Mutating a nanobody against a bacterial archease domain

The target is a bacterial archease domain-containing protein.

Target sequence: MTRFRKPYRLITHTADLGMEVRGMNLPDLFAQAGWSFFDIMMEARRIDLRQERPIAVKAPDREALLVAWLGELLYLFESRQLVFGMFTIQSLTSHTIQALGRGELFDSEKHGLKLAVKAVTYHQLRIWQEKGIWKARVIFDL

Starting nanobody, numbered sequentially along the chain: EVQLVESGGGLVQAGGSLRLSCVASGIDLGILGMAWYRQPPGNERDWVATIIRKRINYADSVKGRFTVSRDNAKNTLYLQMNSLEPEDTATYYCWDIINQIWGQGTLVTVSS

This is the structural model for those sequences.
């Protein structure tokens, strides 16, 4: 059985489900978090990179920025049917992110909605470094 | 140590039914997220269904024909497959989403 290496693992806490995601640096962490977010909900490997969309988000600090980033991706999925298979982070500060998302329109037969996320929460939200690797913990409302 | 064992596969005629079982040891199925996947001959593993807590989602191709359930007393996850079609022929796997552990699979063959 071939095993793919993913940048995240699922975590549980009481009634909540979340992820711990990793990246080589902060921009990579946000890109991997975006990819992992879609992979939790669907088969992200089946998302074709047919179109490109700019995505810009602001927040008061880095942790809030991660929630706002994933919240914007959730919004684009819910409102525009857009799903993304790759992100290029153009700029990232402690308060802003500018990125290009590449993906396509959601197709339930192609992608499969494995899990619906209702909201990205601030519960136990954390970004940290561990042995030179950046990590984040994010809890979802289902 | 977490271990998953599928059973209940076999040969069935189109339109028929089968119930697959996935018996878990080392985990409590009532808390964890589980999934069913299938691998048609010569193809990639396809998602079939997910159960996380009380929420169940099905792939479009099986919706209305397949039903996931579980028996916490037996620590067993079930996949009831009705109105089977030849396209359902595959090795079926259960998967522990949190621990990322696969079972060994059980073969279902649907003849026309």

All structures and binding outcomes here are computed rather than measured.

The first variant makes two mutations in the nanobody's CDR3 loop, Ile97→Leu and Ile98→Leu. Both isoleucines rest on target Leu10, and Ile98 also meets target Thr12. The pair is predicted to hinder binding severely, so the starting design remains our baseline. No reliable binding pose emerges. Moving a side chain's branch point may spoil the fit, but neither mutation can be blamed alone.

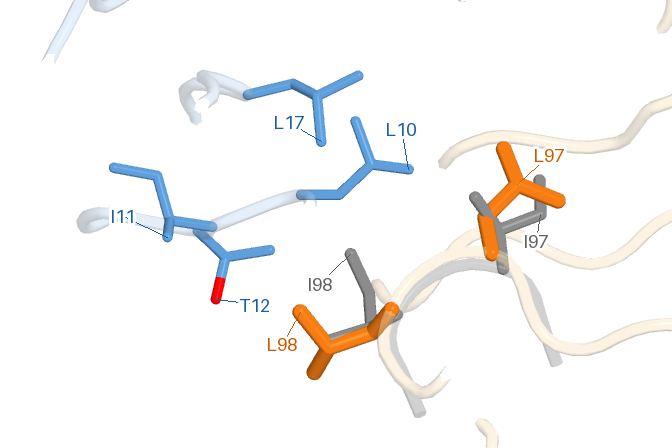
Ile97→Leu and Ile98→Leu beside target Leu10 and Thr12, with old side chains gray, new ones orange and target residues blue. Only one of the repeated predictions is pictured each time, with dashes for its possible hydrogen bonds; the text counts only contacts that most of the models share.

In CDR2, Arg55→Trp replaces a residue that lies against target Leu142 and hydrogen-bonds to its backbone. One would expect this variant to bind far more weakly than the baseline. It cannot be placed with confidence, perhaps because the rigid indole is too bulky here.

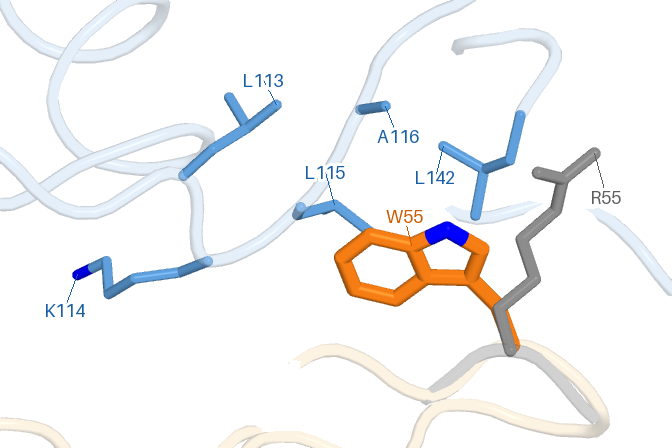
Arg55→Trp, overlaid on the earlier design's pose, near target Ala116 and Leu142.

Asn57→Asp changes a CDR2 residue that contacts target Lys114 and hydrogen-bonds to its backbone. Applied to the baseline, it strongly disfavors predicted binding, and the pose becomes uncertain. Aspartate is similar in shape, but it is charged and lacks the amide's hydrogen-bond donor, which may suit the target backbone poorly.

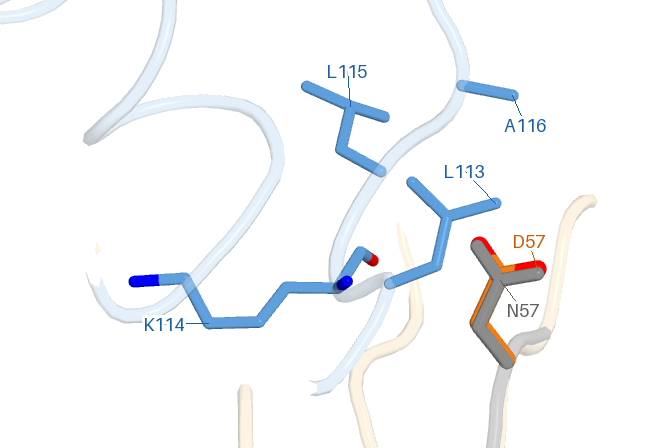
Asn57→Asp, overlaid on the earlier design's pose, near target Leu113, Lys114 and Leu115.

Arg53→Thr shortens a CDR2 residue that sits on target Ala15 and hydrogen-bonds to the backbone of target Thr14. In the prediction, this variant binds about as well as the baseline, which stays in place. Threonine only grazes Ala15, suggesting that the arginine's contacts add little.

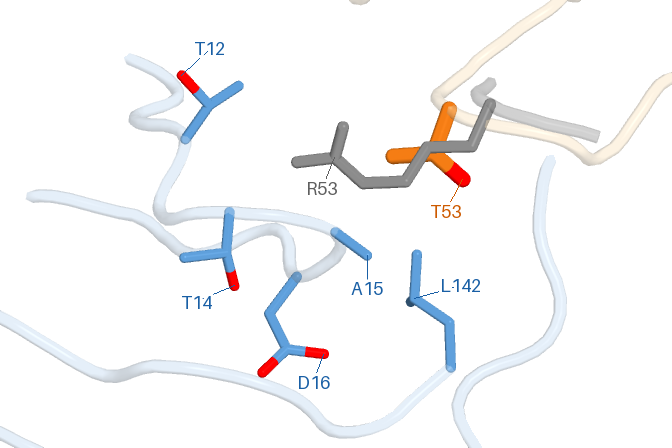
Arg53→Thr beside target Thr14 and Ala15.

Arg53→Lys and Asn57→Thr together alter the residues that bond to the target backbone at Thr14 and Lys114. With both in place, the nanobody is predicted to bind more loosely and has no dependable pose. Position 53 has already tolerated a change, so suspicion falls on losing Asn57, though this variant cannot separate the two.

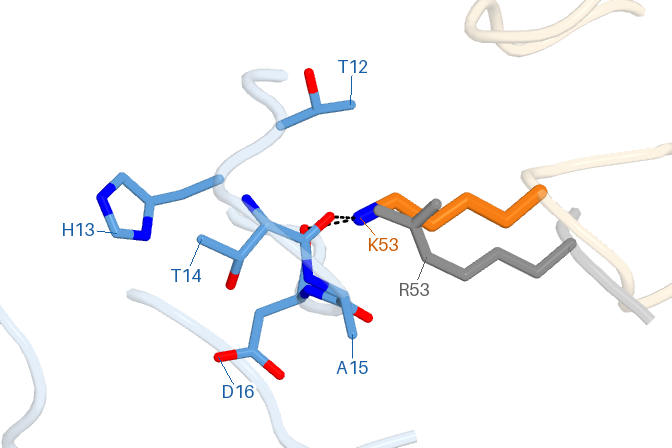
Arg53→Lys beside target Thr14, Ala15 and Asp16.

Ile98→Val trims a carbon from the side chain spanning target Leu10 and Thr12. This likely makes the nanobody a looser binder. Valine keeps Thr12 but loses Leu10, and new packing elsewhere (binder Leu32 on target Thr12, binder Glu44 on target Arg45) does not compensate. Isoleucine's reach seems to matter.

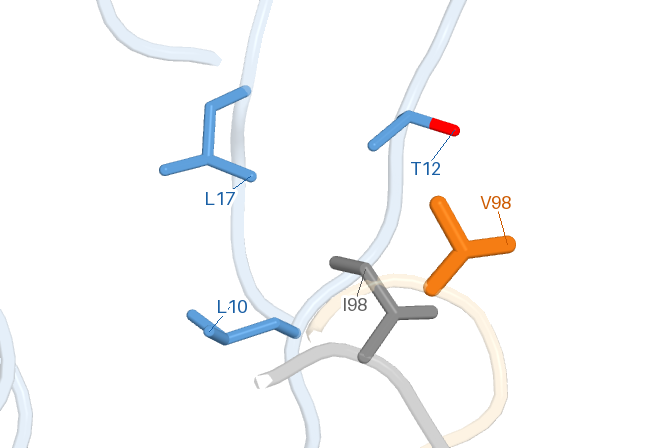
Ile98→Val beside target Leu10, Thr12 and Leu17.

Thr50→Trp enlarges a CDR2 residue that just brushes target Lys114. For this binder, the mutation greatly hinders modelled binding. No convincing complex forms, plausibly because there is too little room for the ring.

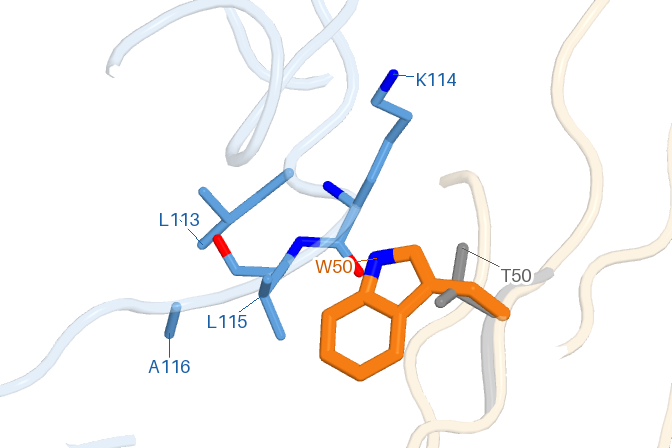
Thr50→Trp, overlaid on the earlier design's pose, near target Lys114 and Leu115.

Ile52→Val in CDR2 comes paired with Ile97→Leu in CDR3. The isoleucines lean on target Leu115 and Leu10, respectively. One would expect this variant to bind far more tightly, and it becomes the baseline. Both new residues keep the same partners, and binder Arg55 now sits near the like-charged target Lys118, so the contacts do not explain the gain. A subtly better hydrophobic fit is possible, from either mutation or both. Leu97 is evidently acceptable here, which hints that Leu98 was the trouble earlier.

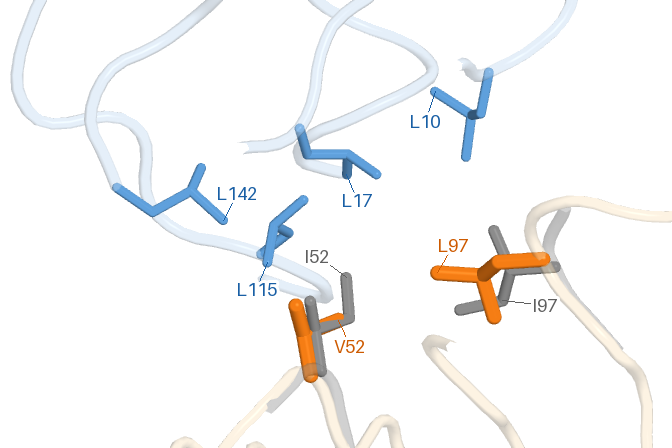
Ile52→Val and Ile97→Leu with target Leu115 and Leu10.

Gln100→Glu adds a negative charge in CDR3, where glutamine lightly touches target Tyr8, Arg9 and Leu10. The mutation favors predicted binding and joins the baseline. Glutamate only skims Tyr8 and Arg9, but may benefit from attraction to that arginine. The close approach of binder Arg55 to target Lys118 also disappears.

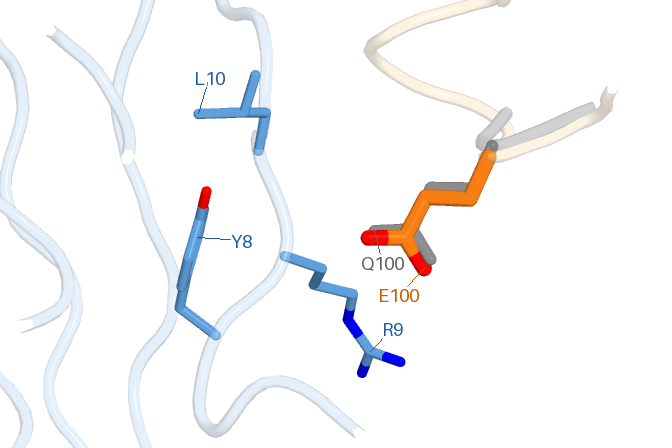
Gln100→Glu beside target Tyr8, Arg9 and Leu10.

Thr50→Ile swaps the small polar residue at the edge of target Lys114 for a larger, hydrophobic one. Next to the baseline, this variant is computed to bind far worse. Isoleucine does press against Lys114, but binder Asp60 loses its packing on target Ser108, and binder Asp46 comes near the like-charged target Glu43. As with tryptophan, extra bulk may push the surrounding interface out of place.

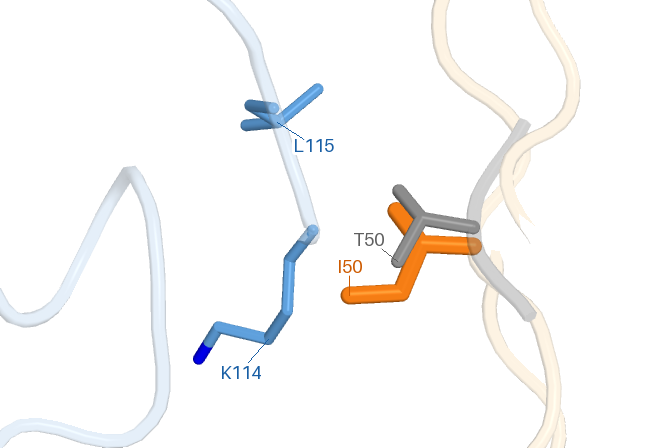
Thr50→Ile beside target Lys114 and Leu115.

Arg55→Asn puts a short, neutral amide where arginine packs against and hydrogen-bonds to target Leu142. The nanobody is expected to bind much as before, and the baseline keeps arginine. Asparagine hardly reaches Leu142, so those contacts look dispensable, which supports bulk as the problem with tryptophan.

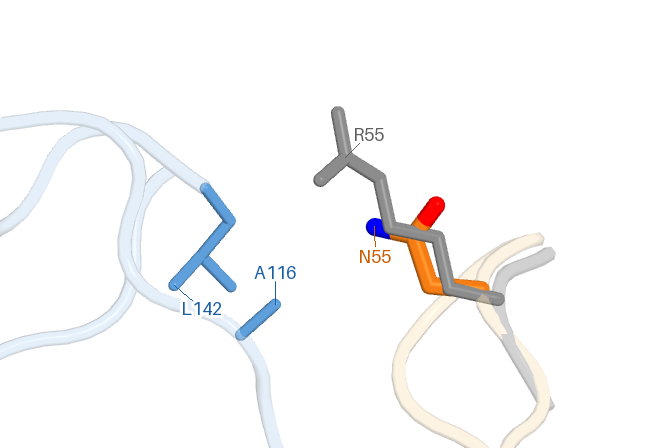
Arg55→Asn beside target Ala116 and Leu142.

Arg53→Asn and Asn57→Asp change residues that, in this baseline, rest on target Ala15 and Lys114 respectively, each bonding to its partner's backbone. The pair likely makes a far looser binder, with no trustworthy pose. Aspartate at 57 could account for this, given its earlier effect alone.

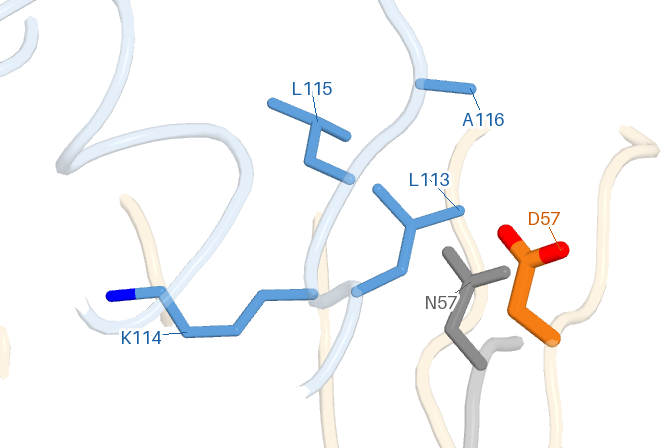
Asn57→Asp beside target Lys114, Leu115 and Ala116.

Gly33→Tyr adds a side chain at a CDR1 position with no stable target contact. The mutation is predicted to help binding and is carried forward. Tyrosine settles against target Thr12 and Leu17, probably covering surface that glycine leaves bare.

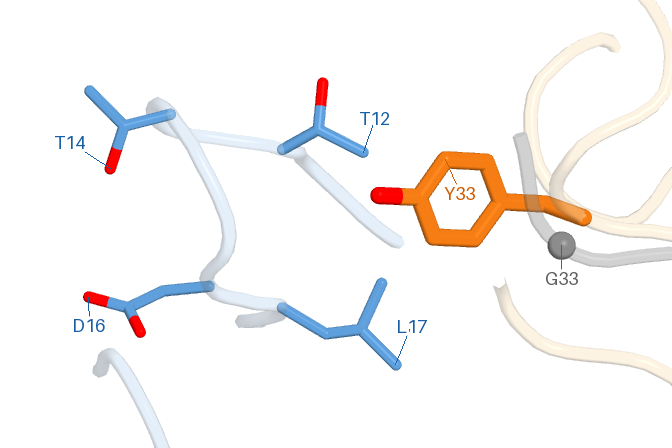
Gly33→Tyr beside target Thr12 and Leu17.

Glu100→Met removes the charge that skims target Tyr8 and Arg9. One would expect this variant to bind more weakly than the baseline. Methionine finds no lasting contact, although binder Asn57 regains a hydrogen bond to the backbone of target Lys114. The result fits the idea that glutamate contributes through charge.

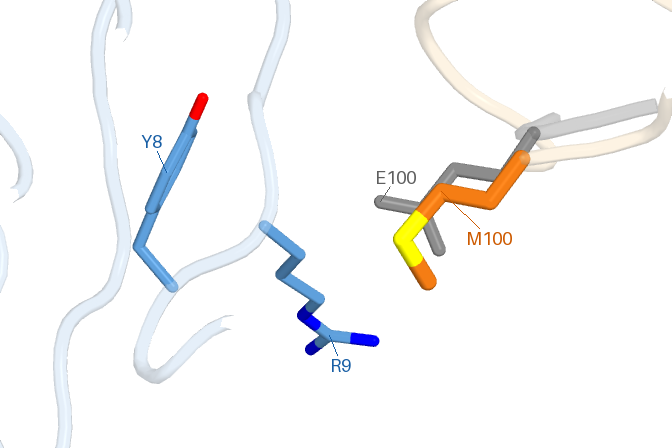
Glu100→Met beside target Tyr8 and Arg9.

Asn57→Asp is now applied alone to a baseline in which asparagine simply rests against target Lys114. It disfavors predicted binding. Aspartate makes only glancing contact with target Leu113, Lys114 and Leu115. Binder Thr50 gains a hydrogen bond to the Lys114 backbone, while binder Arg55 loses its bond to target Leu142. Despite the nearby lysine, an acid seems ill suited to this stretch of backbone.

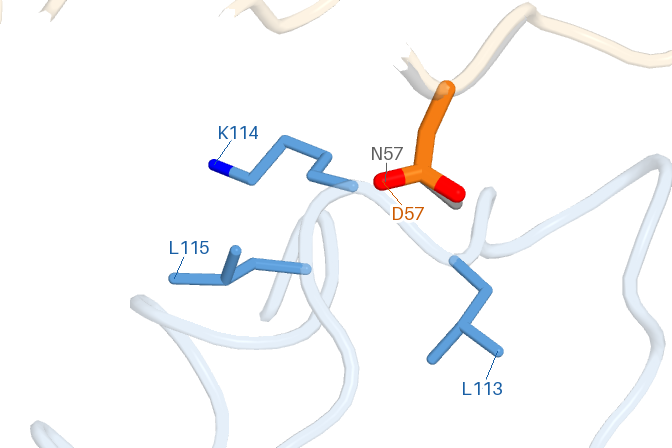
Asn57→Asp beside target Leu113, Lys114 and Leu115.

Tyr33→Arg exchanges the ring on target Thr12 and Leu17 for a flexible, charged chain. Next to the baseline, this variant is predicted to bind worse. Arginine keeps Thr12 and hydrogen-bonds to the backbone of target Thr14, and binder Ile98 picks up target Ile11. The Leu17 contact is lost, however, suggesting that covering this hydrophobic residue is worth more.

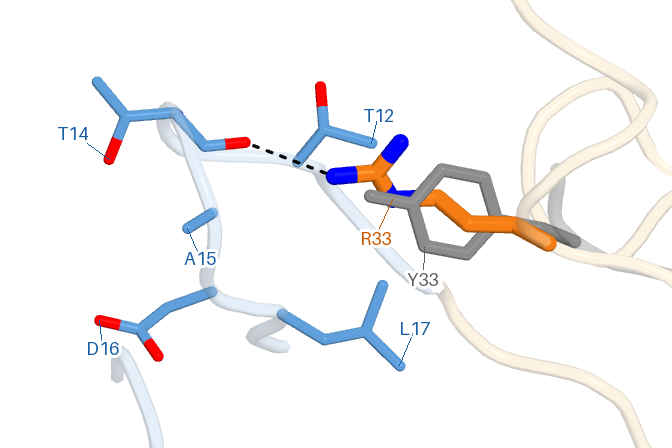
Tyr33→Arg beside target Thr12, Thr14 and Leu17.

The best design carries Gly33→Tyr, Ile52→Val, Ile97→Leu and Gln100→Glu. It is predicted to bind far better than the starting nanobody, with a confidently modelled interface.

Final sequence: EVQLVESGGGLVQAGGSLRLSCVASGIDLGILYMAWYRQPPGNERDWVATIVRKRINYADSVKGRFTVSRDNAKNTLYLQMNSLEPEDTATYYCWDLINEIWGQGTLVTVSS

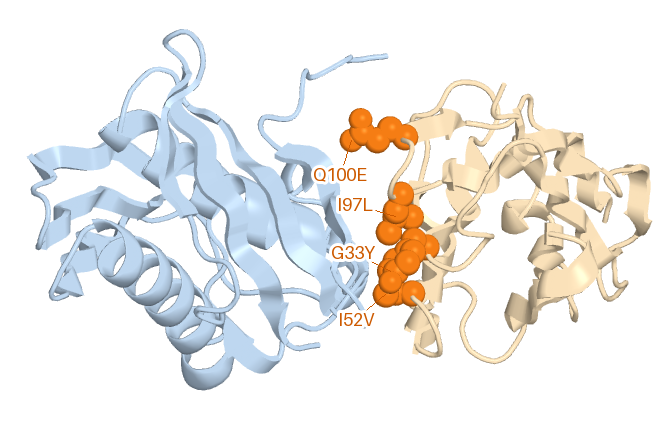
The final complex, with the target pale blue, the binder pale orange and side chains that differ from the start as orange spheres.

For this target, the predictions favor well-fitted hydrophobic groups on the strand residues Leu10, Thr12 and Leu17. The binder supplies them with an aromatic ring at 33, leucine at 97 and isoleucine at 98, while its Val52, adopted together with Leu97, covers target Leu115. They also favor a small threonine at 50 and a neutral asparagine at 57 beside target Lys114, and an acid at 100 near target Arg9. Binder positions 53 and 55 each tolerate a smaller polar residue.

The unmutated framework carries the rest of the modelled interface. Binder Glu44 and Asp46 form salt bridges with target Arg45 and Arg46, and binder Tyr37 hydrogen-bonds to target Glu43. Binder Trp47 lies across target Glu43 and the Gly112 to Lys114 loop, and binder Asp60 bonds to target Ser108 and Glu109.

The predictions argue against extra bulk at binder position 50, tryptophan at 55, aspartate at 57, a shorter side chain at 98, arginine in place of Tyr33 and loss of the charge at 100.